The binder covers a patch of β-strands and connecting loops on an HTH LytTR-type domain-containing protein from Planococcaceae, where aromatic and aliphatic side chains lie among charged ones.

Target sequence: MEQLTASRFLTVRQEEDWKPLRLSAITHVESLHKKTWVYADGEAYSVSHPLKDLERRLPEDFVRIHRSFIVNLLAVERITRDLASNLVMVLVDGSELPVGQSYVAEVKRVLGM

Starting nanobody (VHH): QVQLQESGGGLVQAGGSLRLSCAASGSDVSRYNMGWYRQAPGKEREFVAGINRNGITIYADSVKGRFTISRDNDTVYLQMNSLKPEDTAVYYCAATRGGWSLNDEFIDYWGQGTQVTVSS

Computed backbone of the complex, before any changes:
Amino acid sequence: MEQLTASRFLTVRQEEDWKPLRLSAITHVESLHKKTWVYADGEAYSVSHPLKDLERRLPEDFVRIHRSFIVNLLAVERITRDLASNLVMVLVDGSELPVGQSYVAEVKRVLGM
Amino acid sequence: QVQLQESGGGLVQAGGSLRLSCAASGSDVSRYNMGWYRQAPGKEREFVAGINRNGITIYADSVKGRFTISRDNDTVYLQMNSLKPEDTAVYYCAATRGGWSLNDEFIDYWGQGTQVTVSS
Repeated sequence: MEQLTASRFLTVRQEEDWKPLRLSAITHVESLHKKTWVYADGEAYSVSHPLKDLERRLPEDFVRIHRSFIVNLLAVERITRDLASNLVMVLVDGSELPVGQSYVAEVKRVLGM
Repeated sequence: QVQLQESGGGLVQAGGSLRLSCAASGSDVSRYNMGWYRQAPGKEREFVAGINRNGITIYADSVKGRFTISRDNDTVYLQMNSLKPEDTAVYYCAATRGGWSLNDEFIDYWGQGTQVTVSS
């Protein structure tokens, strides 16, 4: 039995309104200056939840890769290394997000690396 | 290697406007997100505005509605309207391949800064 669930959307604030974002439209989430920013459909939206809470609420396609980032694995175009040999997620929107050292083992496990 | 050079700072009366420019030169500048930070004397450097390589813009709450960041190839602009004395600071251009958190992990290059002074 399949049904629409609340987990198919993440509701964000846009000024005085609430906007339901489709999870498939989200590329990544970033912690910046005590705010959490959700990037979707060429826009950035703020939410009140810290990454720790979003990590638990978002489906398994969303993986914490850094103290500052959660990435939608479905938005990853490729994985490469920077000049310092850190793993870097290259997203379909062109973003290049580093995998934090303490996250490398789990990221490799999830991605079968 | 990317080099960033700011210009357009100066002295302006409260309520006035300034337009800052940041010329970026070097290899593959187009893959970088560009942004502005500012630092007032005795305070920590703070994020002002950013524009990613795809045109997504993000603003600090303190400047939203007054400042507009834009990009034309290798040059990034910050249009600052309705300036207030609290906008007085050295403004730094920054380039990053990732996010906007202030540290070496994210900010790959900094400009040398341009002074903006807003008198009451």

Numbering runs sequentially along each chain, not by an antibody scheme. In the starting design, the binder's CDR1 reaches target E96, while CDR2 spans target W37, G42, E43, D93 and G94. CDR3 lies against the target from E30 and L32 across to F69 and P98, and the framework meets target H33 and K35. All structures and binding changes here are computed predictions, not observations. Edits are made to the binder's working design, the best so far.

## Design 1: I56Y/R97Y

Binder I56, in CDR2, rests against target G42 and E43. R97, in CDR3, lies against target E96 and shares a backbone hydrogen bond with it. With tyrosine at both positions, the design ranks worse than the start. The model cannot place it reliably, so the new contacts are unknown. A ring may crowd position 56, or the loss of positive charge near E96 may matter.

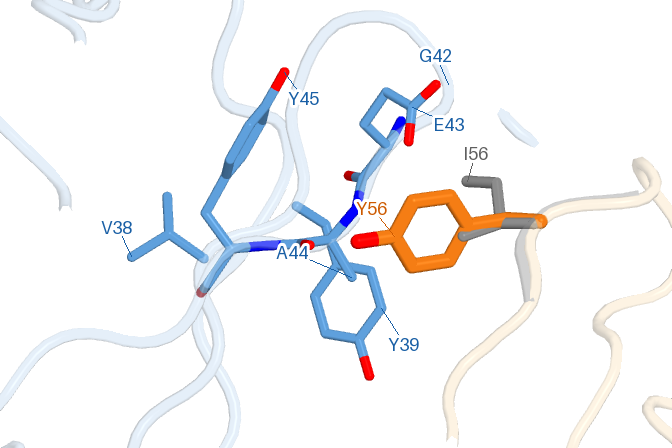
I56Y laid onto the earlier pose near target Y39, G42 and E43, with the old side chain gray, the new one orange and target residues blue. Here and below, any dashes link polar atoms that lie close in one sampled model; the text follows the consensus of the predictions, so the two can differ.

## Design 2: I56T/G99I

Threonine replaces I56 at the target's G42/E43 turn, and isoleucine replaces CDR3 G99, which only grazes target E30, F69 and L97. The pair is predicted to bind worse. No dependable pose emerges. Threonine offers less nonpolar surface, while a branched side chain at 99 could restrict a loop that relied on glycine's flexibility.

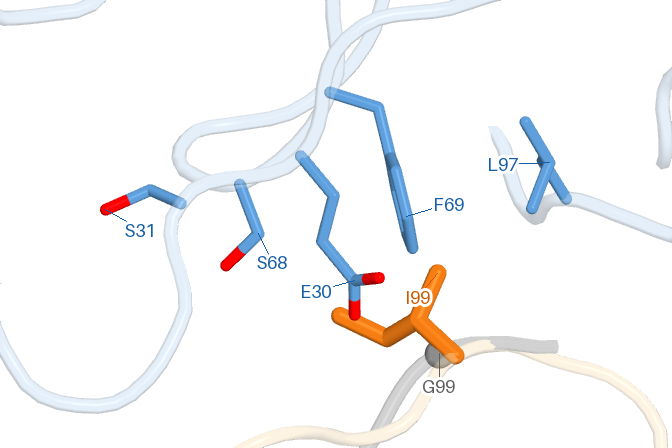
G99I laid onto the earlier pose, near target E30, F69 and L97.

## Design 3: I56L/R97K

Both edits are conservative, affecting the binder residues that lie on target G42 and E43 (I56) and on E96 (R97). By the score, the design is inferior. Its placement is uncertain. Since hydrophobicity and charge are preserved, side-chain shape may matter at one of these positions.

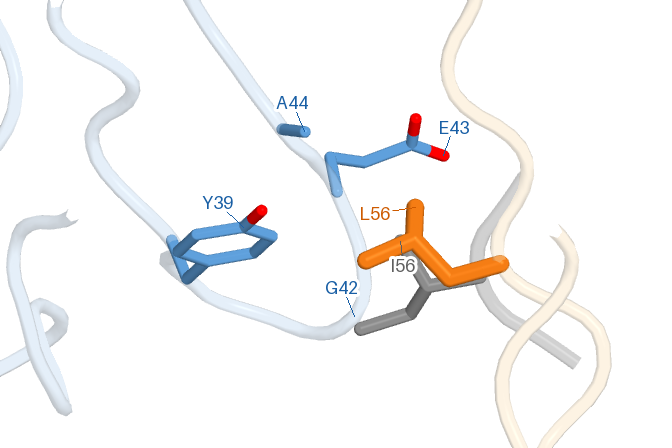
I56L beside target Y39, G42, E43 and A44.

## Design 4: R31A/G99E

Binder R31, in CDR1, forms a salt bridge with target E96, and G99 sits close to target E30. This design ranks worse, and its pose is unresolved. Removing a positive charge and adding a negative one plausibly suits this acidic region poorly, though neither edit is tested alone.

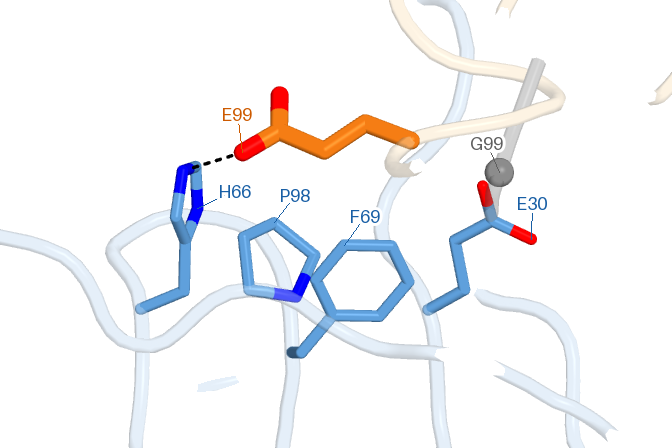
G99E with target E30, H66, F69 and P98.

## Design 5: I56Y/G99V

Tyrosine again replaces I56 against target G42 and E43, now with valine at the lightly contacting G99. Predicted binding is worse than for the start. There is no trustworthy pose to inspect. Both edits add bulk, which the starting arrangement may be unable to absorb.

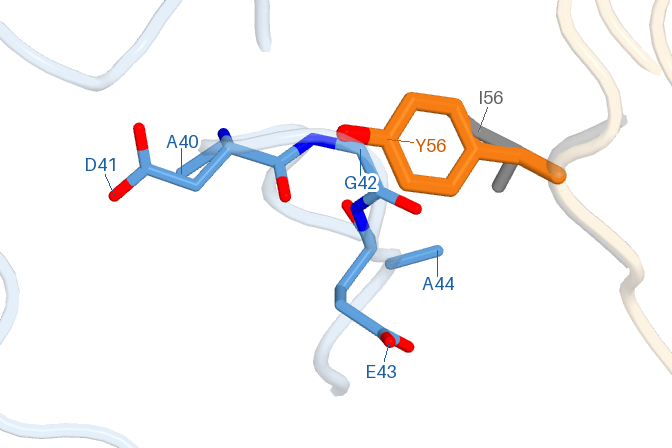
I56Y laid onto the earlier pose, near target D41, G42 and E43.

## Design 6: I56Y/F106I

The same edit at the G42/E43 contact accompanies a change to CDR3 F106, whose ring nestles among target H66, S68, F69 and P98. The result is inferior by the score. The model settles on no clear arrangement. Isoleucine may fill the ring's site poorly, but I56Y, present in earlier losses, is an equally plausible cause.

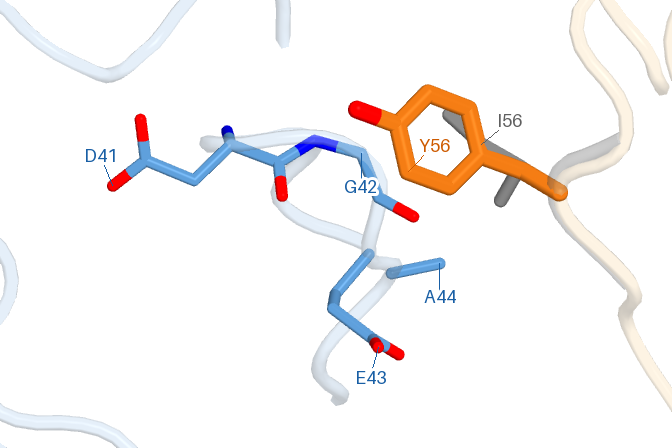
I56Y laid onto the earlier pose, beside target G42, E43 and A44.

## Design 7: Y59T/G99K

Binder Y59, in CDR2, just brushes target W37, and G99 has only marginal contact with target E30, F69 and L97. The design is predicted to bind worse, with no reliable pose. Lysine could in principle pair with a nearby target glutamate, but glutamate at 99 also accompanied a loss, so room or backbone shape may matter more than charge.

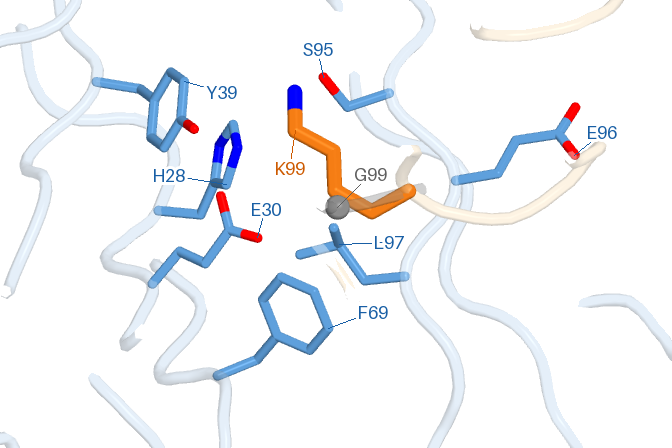
G99K among target E30, F69, E96 and L97.

## Design 8: N54D/I58L

In CDR2, N54 hydrogen-bonds to the backbone of target D93, and I58 leans on target W37. The edited binder ranks worse. Its contacts cannot be assigned. Aspartate lacks asparagine's side-chain hydrogen-bond donor and brings negative charge toward D93, while leucine may fit the tryptophan less well.

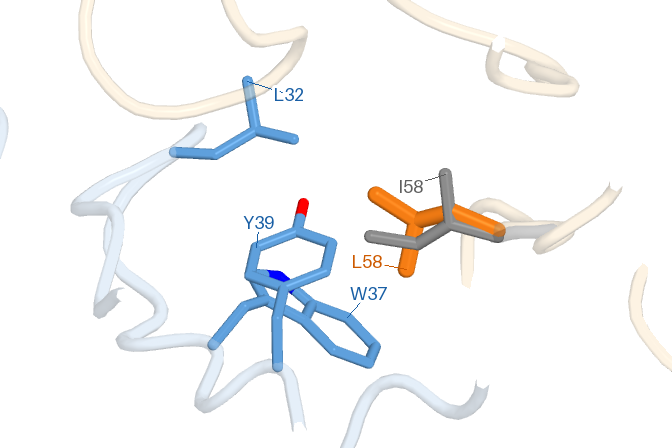
I58L laid onto the earlier pose, near target L32, W37 and Y39.

## Design 9: R31K/I58A

These edits alter R31, the salt-bridge partner of target E96, and I58, which lies on target W37. The score marks the design as inferior, so the start remains the working design. Again the binder is not placed convincingly. Lysine keeps the charge, making lost cover of W37 a reasonable but unproven explanation.

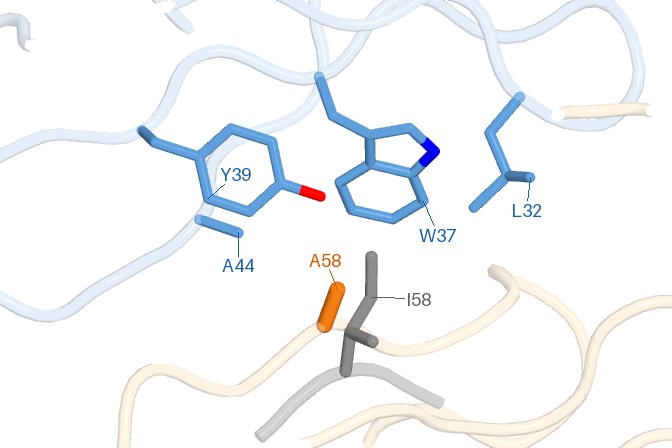
I58A with target L32, W37, Y39 and A44.

## Design 10: Y32N/N103I

Binder Y32, in CDR1, has no consistent contact with the target, and CDR3 N103 only skims target R67. This design is predicted to bind far better and becomes the working design, carrying both edits forward.

The pose shifts. Binder N32 still makes no lasting contact, but I103 settles against target L32 and F69. Target E96 loses its salt bridge with binder R31 and gains hydrogen bonds from W100 and the G99 backbone. W100 gives up its contacts with target E30 and L32. Replacing a polar amide with a hydrocarbon beside leucine and phenylalanine is a likely source of the gain, although Y32N could contribute indirectly by altering how the loops sit.

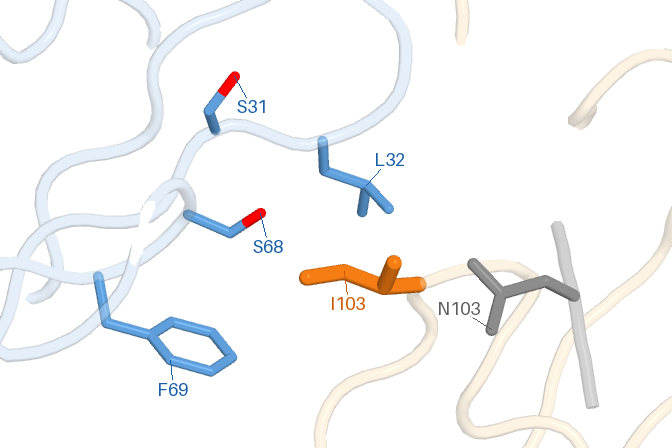
N103I near target L32, S68 and F69, with the old binder laid onto the new pose.

## Design 11: G99R/S101T

In the working design, the G99 backbone hydrogen-bonds to target E96, including to its main chain. Binder S101 hydrogen-bonds to target E30 and touches F69. The design ranks far worse. No credible pose is found. Arginine might disturb the close backbone approach despite its complementary charge, or threonine's extra methyl might crowd F69.

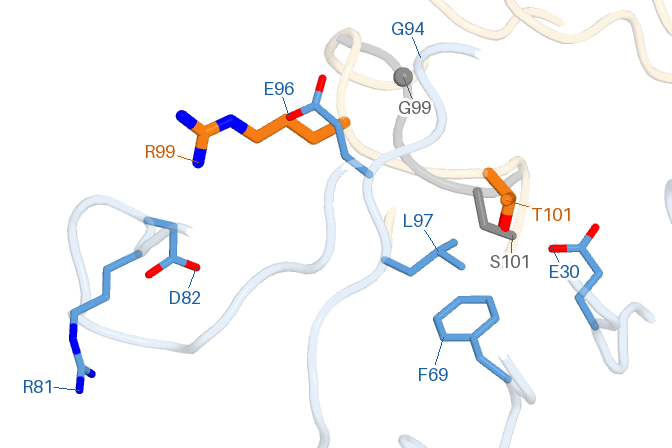
G99R/S101T laid onto the earlier pose, near target E30, F69 and E96.

## Design 12: G99V/W100G

Binder G99 supplies backbone hydrogen bonds to target E96, while W100 covers target V88, E96 and P98 and also hydrogen-bonds to E96. The design ranks about the same, and the working design is kept.

The two positions exchange roles: V99 now covers V88, E96 and P98, and G100 pairs with the E96 backbone. Binder R53 loses its hydrogen bond to the backbone of target G94. This suggests that the site accepts a glycine and a hydrophobic neighbor in either order. Earlier edits at 99 all retained the bulky W100, which may have prevented such an exchange.

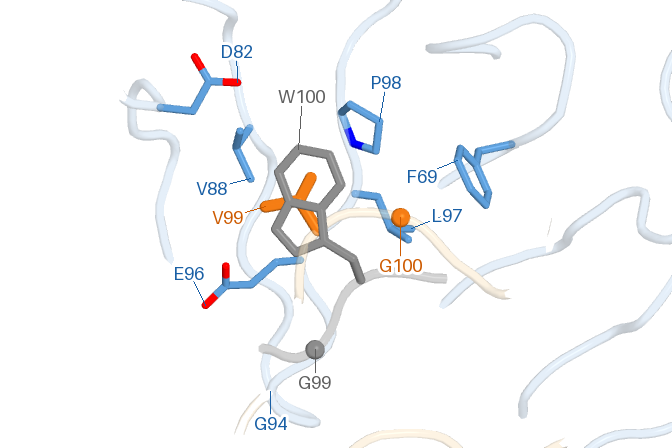
G99V/W100G near target V88, E96 and P98.

## Design 13: I56F/D104T

Binder I56 now lies against target Y39, G42, E43 and A44, and CDR3 D104 hydrogen-bonds to target H33. The design is far inferior by the score. Its pose is too uncertain to read. Phenylalanine, like tyrosine before it, may be too large for the turn, but the change at 104 cannot be excluded.

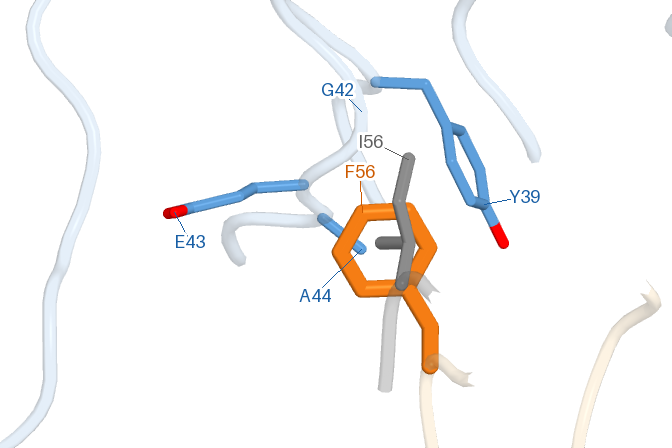
I56F beside target Y39, G42, E43 and A44.

## Design 14: I56L/I58W

Both CDR2 isoleucines change: I56, on target Y39 and the G42 to A44 stretch, and I58, on target W37. Predicted binding is far worse, and the model finds no firm placement. Tryptophan is much the larger change and may collide with W37 rather than stack on it.

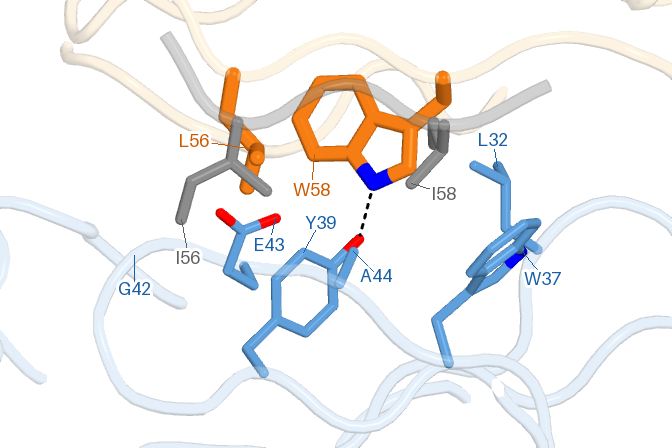
I56L/I58W near target W37, Y39, G42 and E43.

## Design 15: R53W/L102R

Binder R53, in CDR2, hydrogen-bonds to the backbone of target G94 and forms a salt bridge with E96. CDR3 L102 lightly touches target L32 and H33. This pair ranks far worse. The contacts are left undetermined. Tryptophan cannot maintain the salt bridge, and arginine brings charge beside the nonpolar L32, so either edit could be responsible.

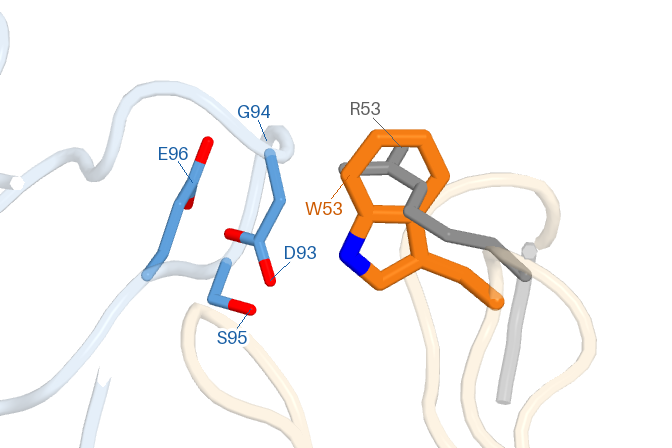
R53W near target D93, G94, S95 and E96.

## Design 16: I56L/D104E

Leucine replaces I56, which contacts target Y39, G42, E43 and A44, and glutamate replaces D104, the hydrogen-bond partner of target H33. The design is superior by the score and becomes the working design.

Binder L56 keeps Y39, G42 and E43 but not A44, and E104 has no persistent target contact. Framework E46 now rests against target H33, while binder R53 loses its hydrogen bond to G94. These contacts do not readily explain the gain. Leucine is evidently acceptable at 56 here, which points toward R97K and I58W as the likelier problems in designs 3 and 14.

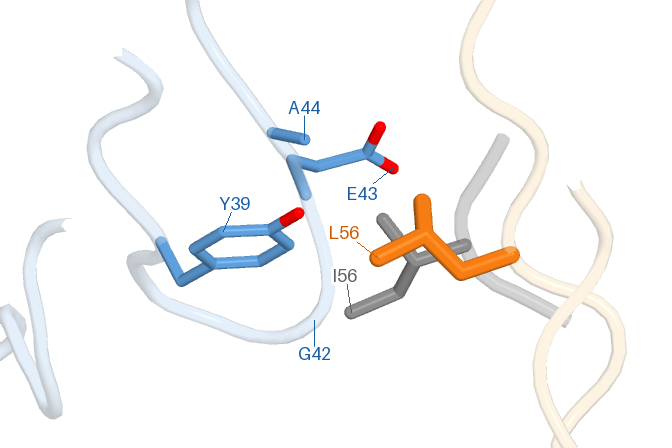
I56L against target Y39, G42, E43 and A44.

## The final design

Design 16 is the best overall. It carries Y32N/I56L/N103I/D104E, ranks far better than the start and has a confidently modelled interface.

Final sequence: QVQLQESGGGLVQAGGSLRLSCAASGSDVSRNNMGWYRQAPGKEREFVAGINRNGLTIYADSVKGRFTISRDNDTVYLQMNSLKPEDTAVYYCAATRGGWSLIEEFIDYWGQGTQVTVSS

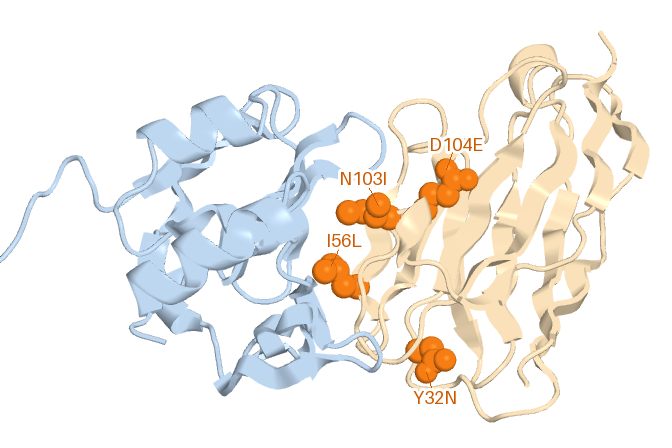
The final complex, with the target pale blue, the binder pale orange and side chains that differ from the start as orange spheres.

## What the target wants

The predictions favor a CDR3 that combines hydrophobic cover with close backbone pairing. Binder I103 meets target L32 and F69, and F106 sits among target H66, F69 and P98. Positions 99 and 100 suit a glycine, pairing with target E96, beside a hydrophobic residue covering V88 and P98. Polar contacts flank these, from binder S101 to target E30 and from binder E105 to target R67.

In CDR2, the favored residues are a medium aliphatic at 56 against target Y39, G42 and E43, isoleucine at 58 on target W37, and asparagine at 54 for the backbone of target D93. The framework contributes as well, with F47 on target L32 and H33, E46 on H33, and D61 in a salt bridge with target K35.

The predictions disfavor aromatic rings at 56, replacing I58, and adding a side chain at 99 while W100 remains. Because every edit is tested in a pair, these cautions are patterns rather than isolated effects.